The target was the thiamine biosynthesis protein ThiS from Eubacteriales.

Target sequence: MIKVNGEIINGYEGKTLNEFLCNEGYEITRIAVELNGAIARKKDYQSIILKENDTLEVVTFVGGG

Starting antibody Fv, with heavy (H:) and light (L:) chains each numbered sequentially: VH: EVQLVQSGAEVKKPGSSVKVSCKASGYSFLMAAIHWVRQAPGQGLEWIGEIIVVEDDTKYNQKFKDRATLTVDKSTSTAYMELSSLRSEDTAVYYCARFYDPGKKKAMDVWGQGTLVTVSS VL: DIQMTQSPSSVSASVGDRVTITCKASQSVGDDFAWYQQKPGKSPKLLIYKGGNLESGVPSRFSDSGSGTDFTLTISSLQPEDFATYFCQQVTELPFTFGGGTKVEIK

Predicted complex (target, then binder):
Amino acid sequence: MIKVNGEIINGYEGKTLNEFLCNEGYEITRIAVELNGAIARKKDYQSIILKENDTLEVVTFVGGG
Amino acid sequence: EVQLVQSGAEVKKPGSSVKVSCKASGYSFLMAAIHWVRQAPGQGLEWIGEIIVVEDDTKYNQKFKDRATLTVDKSTSTAYMELSSLRSEDTAVYYCARFYDPGKKKAMDVWGQGTLVTVSS
Amino acid sequence: DIQMTQSPSSVSASVGDRVTITCKASQSVGDDFAWYQQKPGKSPKLLIYKGGNLESGVPSRFSDSGSGTDFTLTISSLQPEDFATYFCQQVTELPFTFGGGTKVEIK
Repeated sequence: MIKVNGEIINGYEGKTLNEFLCNEGYEITRIAVELNGAIARKKDYQSIILKENDTLEVVTFVGGG
Repeated sequence: EVQLVQSGAEVKKPGSSVKVSCKASGYSFLMAAIHWVRQAPGQGLEWIGEIIVVEDDTKYNQKFKDRATLTVDKSTSTAYMELSSLRSEDTAVYYCARFYDPGKKKAMDVWGQGTLVTVSS
Repeated sequence: DIQMTQSPSSVSASVGDRVTITCKASQSVGDDFAWYQQKPGKSPKLLIYKGGNLESGVPSRFSDSGSGTDFTLTISSLQPEDFATYFCQQVTELPFTFGGGTKVEIK
């Protein structure tokens, strides 16, 4: 399991960060992500593999259109 | 402690520009947006624009799009707002504010102390 | 742009009074609104976010109600430190827009 914004989420170990963000409905252009305390840049979302006990902080911004 | 500390008051002539700084501390600067809002004397609050710090992504109120420029210096955790072609009606207190929504908190939760910009003819 | 119409523009009240401030959006904003308090010479301070959520450190005498287009802020028993100007704000879309403010004055 991973922790996202303090909540436990199952089923994403071995998936990419991009798969997680898209499946959970995040608007990729309007977020910022920290993985285990380090900024994950948008260019790296597709290459980062989520692991057991990973901690994500995902913040969202209001869509500007 | 999360803080936004702004540069000091400015007196400007019409037609000039002003650049207000907003130094952030106490949080992950790249994980938030900085919004800019102004308040003319005795008036309400007017949104100028935002910058999403991690990607330098800006959005502007259409009223200010041709005159306002929002930037950040990530190495100093400082946001800047520049307003050009100043007029007397631009006299206001300019605020920066943090927008940080890690889970359903949509608000400007921390504000700078404000910077008075006076444009006198 | 979403217009936020706030009323009244001012209210005269005594300590202990119940004060109600209303805000109307020109289109639905769901629960995406916030309330701010501003004292003279100070920056705005967040009171309530995302409809009904008190910011940390805000007294429980502050509450809000409503969803969609019509919202109220209530101060159940006014205290001396509550004399200030209050603003609503919609945060559903850019540009963010604020109500015109309500000045709560001592009677």

All structures and binding outcomes here were computed, and only experiments could confirm them.

Trial 1 swapped H:isoleucine 52 to tyrosine in CDR-H2, where the isoleucine lay against target Arg30 and Phe61. On the prediction, I'd call this swap a heavy loser for binding. No reliable pose emerged, and the larger ring may not have fitted between those side chains.

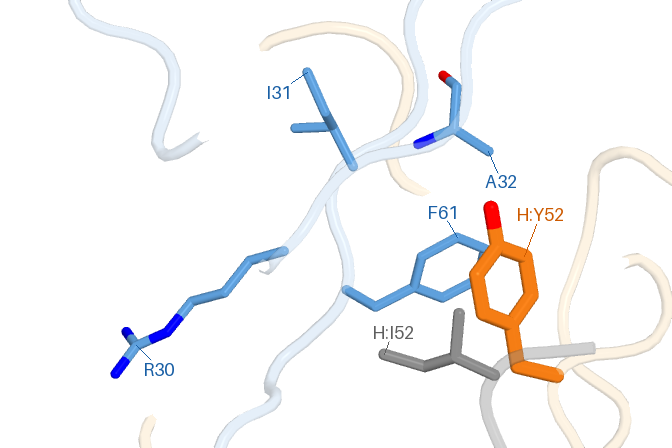
H:isoleucine 52 to tyrosine near target Arg30 and Phe61, with the old side chain gray, the new one orange and target residues blue. Only one of the repeated predictions is pictured each time, with dashes for its possible hydrogen bonds; the description keeps to bonds found in a majority of the models.

Trial 2 swapped H:methionine 31 to tyrosine in CDR-H1. The methionine nestled among target Ala32, Val33, Glu34, Ile39, Glu57 and Val59. Carrying tyrosine, the binder was predicted to bind far worse than the parent, still the starting design. The complex could not be modelled with confidence. A rigid ring probably could not follow this surface as flexible methionine did.

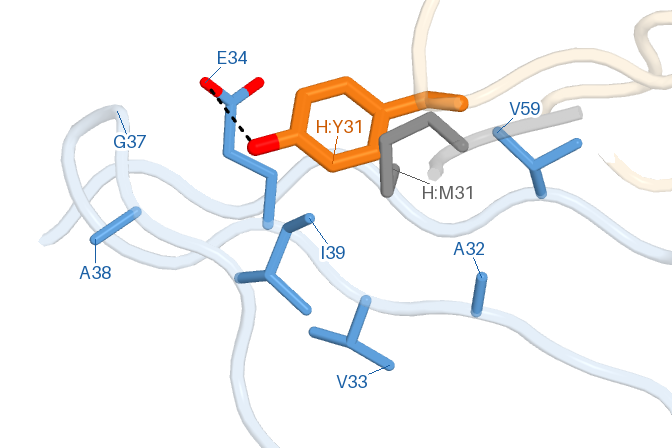
H:methionine 31 to tyrosine among target Ala32, Glu34, Ile39 and Val59.

Trial 3 paired H:serine 28 to glutamate with H:leucine 30 to isoleucine, both in CDR-H1. The serine hydrogen-bonded to target Glu34, and the leucine leaned on target Ile39. Per the computation, the pair appeared to compromise binding severely. There was no trustworthy pose to inspect. Repulsion between the glutamates was plausible, but its effect could not be separated from the isoleucine's.

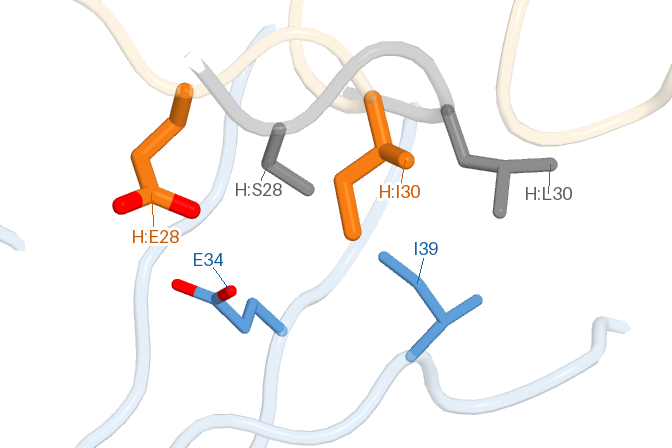
H:serine 28 to glutamate and H:leucine 30 to isoleucine beside target Glu34 and Ile39.

Trial 4 combined H:valine 54 to aspartate in CDR-H2 with H:proline 102 to tyrosine in CDR-H3. The valine grazed target Ile31, Ala32, Ile39 and Arg41, while the proline made a backbone hydrogen bond to target Asn5. Relative to the parent, the swaps greatly weakened the predicted association. The binder's placement became uncertain. Either a charge beside nonpolar residues or the added bulk could have been responsible.

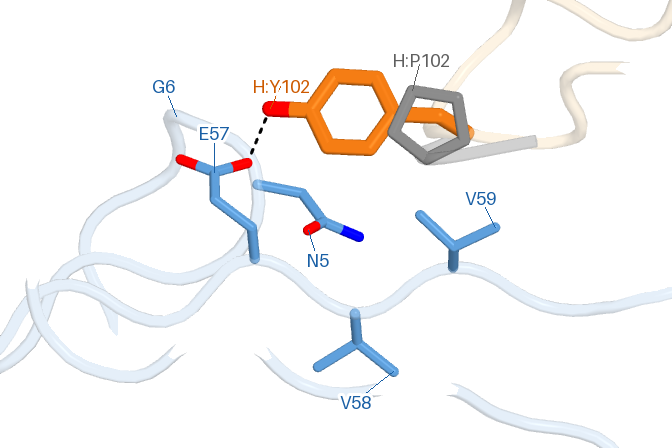
H:proline 102 to tyrosine near target Asn5, Glu57 and Val59.

Trial 5 swapped H:proline 102 to aspartate, at the position bonded to target Asn5. The modelled interaction gained strength over the parent, and this variant became the new parent. The backbone bond remained, H:Val54 reached target Phe61, and H:Asp101 settled against target Thr60. H:Glu55 moved its salt bridge from target Arg41 to Lys42, while H:Glu50 and H:Ile52 let go of target Arg30. Removing the proline ring may have let the loop adjust, since the aspartate itself showed no new contact.

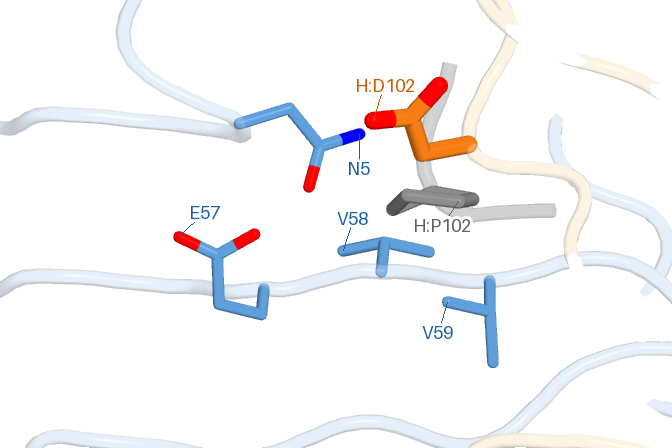
H:proline 102 to aspartate near target Asn5, Glu57 and Val59.

Trial 6 combined H:phenylalanine 99 to tyrosine in CDR-H3 with L:glutamate 93 to serine in CDR-L3. The phenylalanine rested on target Val62, which the glutamate only brushed. Once both swaps were made, the predicted interaction was strengthened, and both were kept. The new residues met Val62 as before, and H:Val54 left target Phe61. These contacts did not explain the gain.

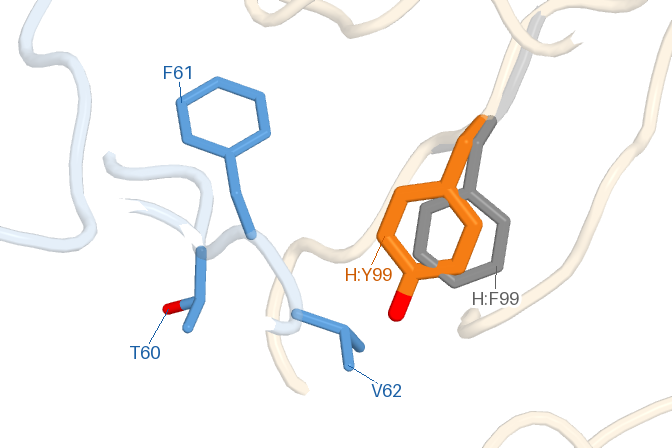
H:phenylalanine 99 to tyrosine beside target Thr60, Phe61 and Val62.

Trial 7 swapped H:aspartate 102 to proline and, in CDR-L3, L:threonine 92 to glutamate. The aspartate held the backbone bond to target Asn5, and the threonine skimmed target Val62. I'd call the pair a loser for predicted binding, and the parent stayed. Both contacts survived and H:Glu50 bridged to target Arg30, but H:Lys59 brought a like charge near that arginine. Salt bridges from H:Glu55 to target Lys42 and from H:Lys104 to target Glu7 disappeared. Poorer charge pairing may have mattered, whichever swap caused it.

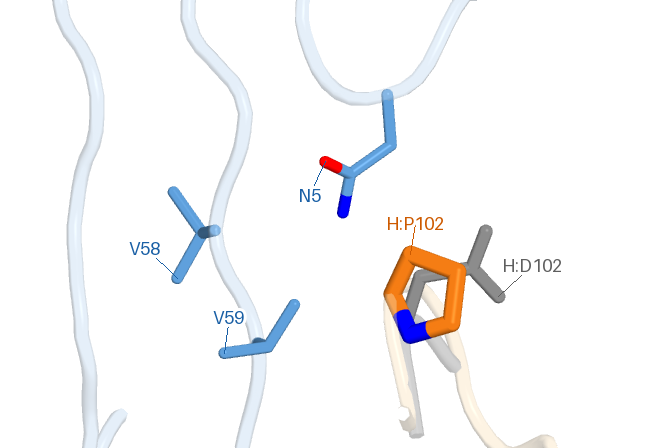
H:aspartate 102 to proline near target Asn5, Val58 and Val59.

Trial 8 swapped H:isoleucine 52 to valine and H:glutamate 55 to aspartate in CDR-H2. The isoleucine touched target Phe61, and the glutamate formed a salt bridge with Lys42 in a target helix. Carrying both, the binder was expected to bind better than the parent, and replaced it. Both contacts persisted, though H:Lys104 no longer pressed against target Glu7. Shorter side chains of the same chemistry perhaps fitted more easily, but neither was tested alone.

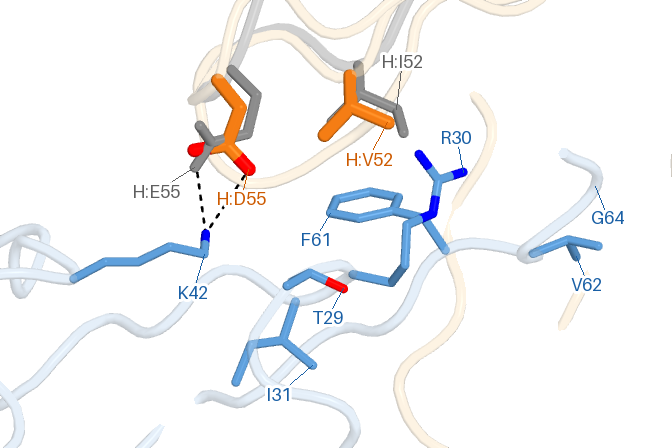
H:isoleucine 52 to valine and H:glutamate 55 to aspartate with target Arg30, Lys42 and Phe61.

Trial 9 swapped L:leucine 94 to alanine in CDR-L3, where the leucine sat against target Val62. In the model, this appeared to compromise binding badly. Alanine only grazed target Gly63, L:Phe96 lost Val62, and H:Tyr99 lost target Phe61. The leucine's bulk probably held together a hydrophobic cluster around this target loop.

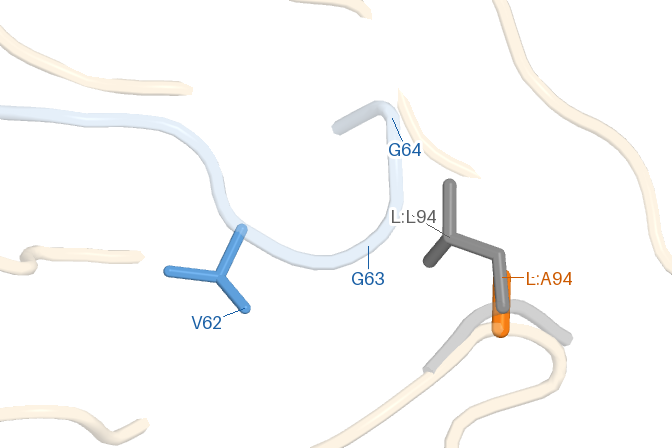
L:leucine 94 to alanine beside target Val62, Gly63 and Gly64.

Trial 10 swapped H:glutamate 50 to valine and H:aspartate 57 to tryptophan. In the current parent's model, both CDR-H2 acids formed salt bridges with target Arg30. Relative to that parent, the pair sharply weakened the computed association. Valine made no stable target contact, while tryptophan lay across target Arg30 and Val62. New contacts here and elsewhere apparently could not make up for the lost salt bridges.

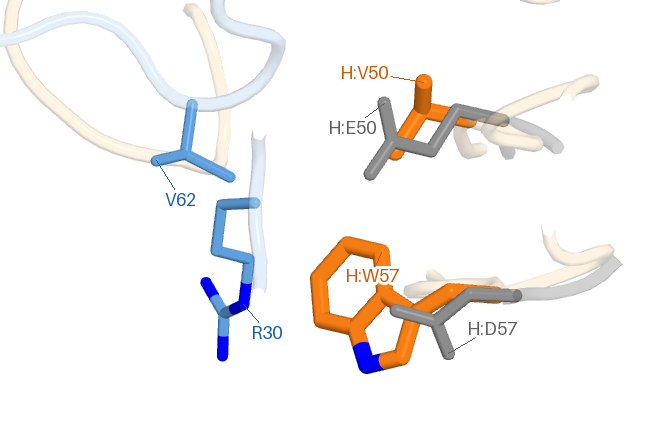
H:glutamate 50 to valine and H:aspartate 57 to tryptophan near target Arg30 and Val62.

Trial 11 swapped H:tyrosine 99 to leucine and H:aspartate 101 to valine in CDR-H3. The tyrosine contacted target Phe61 and Val62, and the aspartate's hydrogen bonding to target Thr60 included a backbone-to-backbone link. The variant's predicted interaction lost much strength against the parent. Leucine found no lasting contact, valine touched Thr60 without hydrogen bonding, and H:Asp102 lost its bond to target Asn5. Both the missing ring and the lost bonds may have contributed.

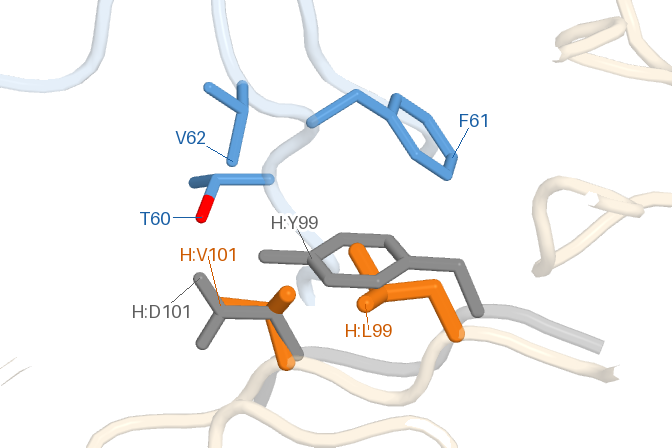
H:tyrosine 99 to leucine and H:aspartate 101 to valine along target Thr60, Phe61 and Val62.

Trial 12 swapped H:glutamate 50 to aspartate, shortening an acid paired with target Arg30. Once this swap was made, the modelled interaction was strengthened, and the variant became the parent. The salt bridge held, H:Val52 and H:Lys59 closed against Arg30, and H:Asp57 added a backbone hydrogen bond to it. H:Asp101 kept only its backbone bond to target Thr60. The shorter acid probably let CDR-H2 gather more closely around the arginine.

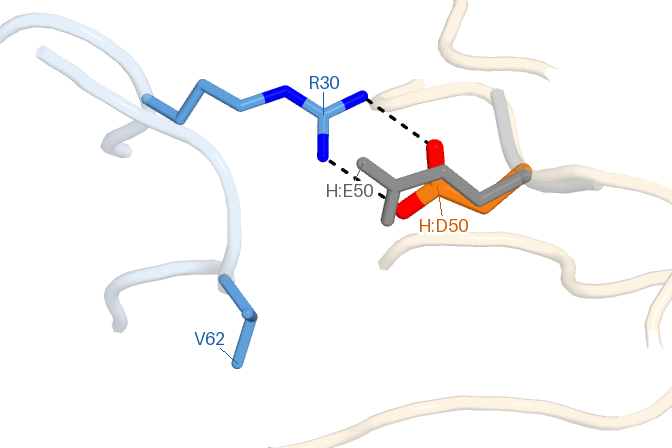
H:glutamate 50 to aspartate near target Arg30 and Val62.

Trial 13 paired H:alanine 33 to valine in CDR-H1 with H:lysine 104 to tyrosine in CDR-H3. The alanine abutted target Phe61, and the lysine formed a salt bridge with target Glu7. Per the prediction, the pair appeared to compromise binding greatly. No dependable pose resulted. Crowding at Phe61, loss of the charge pair, or both could have been the cause.

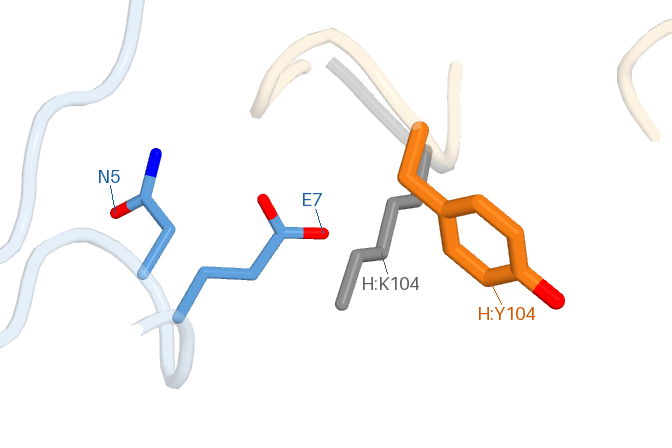
H:lysine 104 to tyrosine beside target Asn5 and Glu7.

Trial 14 swapped L:threonine 92 to valine and L:serine 93 to threonine, both in glancing contact with target Val62. Relative to the parent, they did not appreciably alter the predicted association, and were not kept. Contact stayed marginal, which probably explained the tolerance.

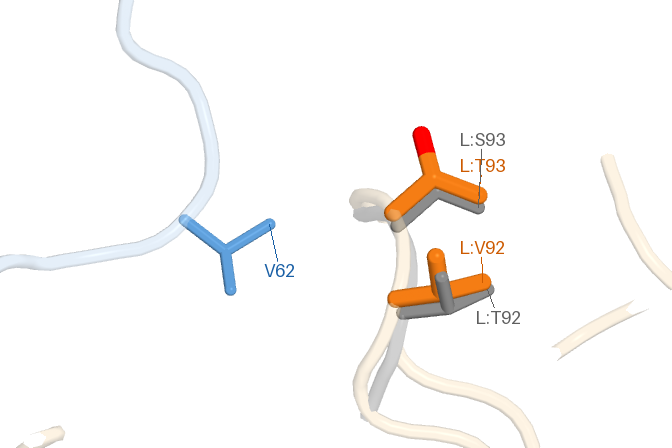
L:threonine 92 to valine and L:serine 93 to threonine near target Val62.

Trial 15 swapped H:valine 52 to isoleucine and H:aspartate 102 to proline. The valine touched target Arg30 and Phe61, and the aspartate had its backbone bond to target Asn5. The computed interaction lost strength against the parent. Isoleucine kept the valine's contacts, but proline lay on target Glu57 and Val59 without the Asn5 bond. H:Met31 lost Val59, and H:Asp101 lost its backbone pairing with target Thr60. A shifted CDR-H3 was a plausible cause, consistent with trial 5, although isoleucine may have contributed.

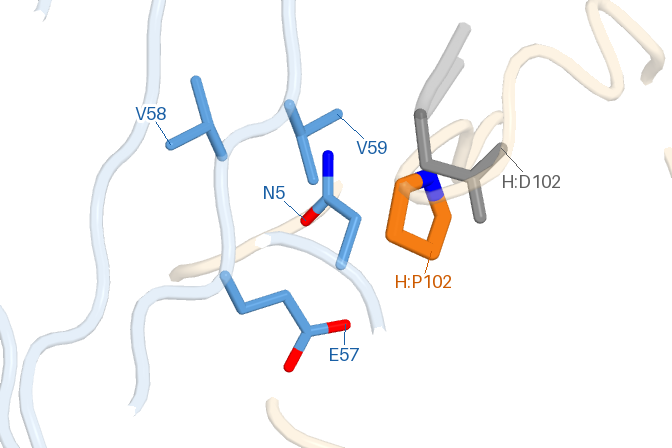
H:aspartate 102 to proline near target Asn5, Glu57 and Val59.

The best design came from trial 12 and was predicted to bind far better than the start, with a confidently modelled interface. It carried H:Asp50, H:Val52, H:Asp55, H:Tyr99, H:Asp102 and L:Ser93.

Final sequence: VH: EVQLVQSGAEVKKPGSSVKVSCKASGYSFLMAAIHWVRQAPGQGLEWIGDIVVVDDDTKYNQKFKDRATLTVDKSTSTAYMELSSLRSEDTAVYYCARYYDDGKKKAMDVWGQGTLVTVSS VL: DIQMTQSPSSVSASVGDRVTITCKASQSVGDDFAWYQQKPGKSPKLLIYKGGNLESGVPSRFSDSGSGTDFTLTISSLQPEDFATYFCQQVTSLPFTFGGGTKVEIK

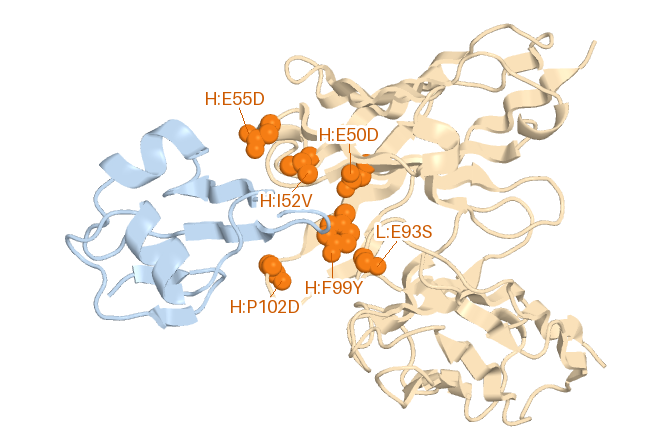
The final complex, with the target pale blue, the binder pale orange and side chains that differ from the start as orange spheres.

For this target, the predictions favored a hydrophobic core flanked by matched charges. Flexible H:Met31 covered the target strands, with H:Leu30 and H:Tyr100 alongside. Compact H:Ala33 and H:Val52 and aromatic H:Tyr99 met target Phe61, while bulky L:Leu94 and L:Phe96 held target Val62. Short acids suited the basic patch, with H:Asp50 and H:Asp57 on target Arg30 and H:Asp55 on target Lys42. Elsewhere, H:Lys104 paired with target Glu7 and H:Ser28 bonded to target Glu34. In CDR-H3, the models favored backbone bonds from H:Asp101 to target Thr60 and from H:Asp102 to target Asn5, preferring aspartate over proline at H:102.

The predictions argued against tyrosine at H:31 or H:52 and against trimming L:Leu94 to alanine. On the less direct evidence of paired swaps, they also disfavored removing the acids around target Arg30, placing an acid beside target Glu34, and giving up the polar contacts of CDR-H3.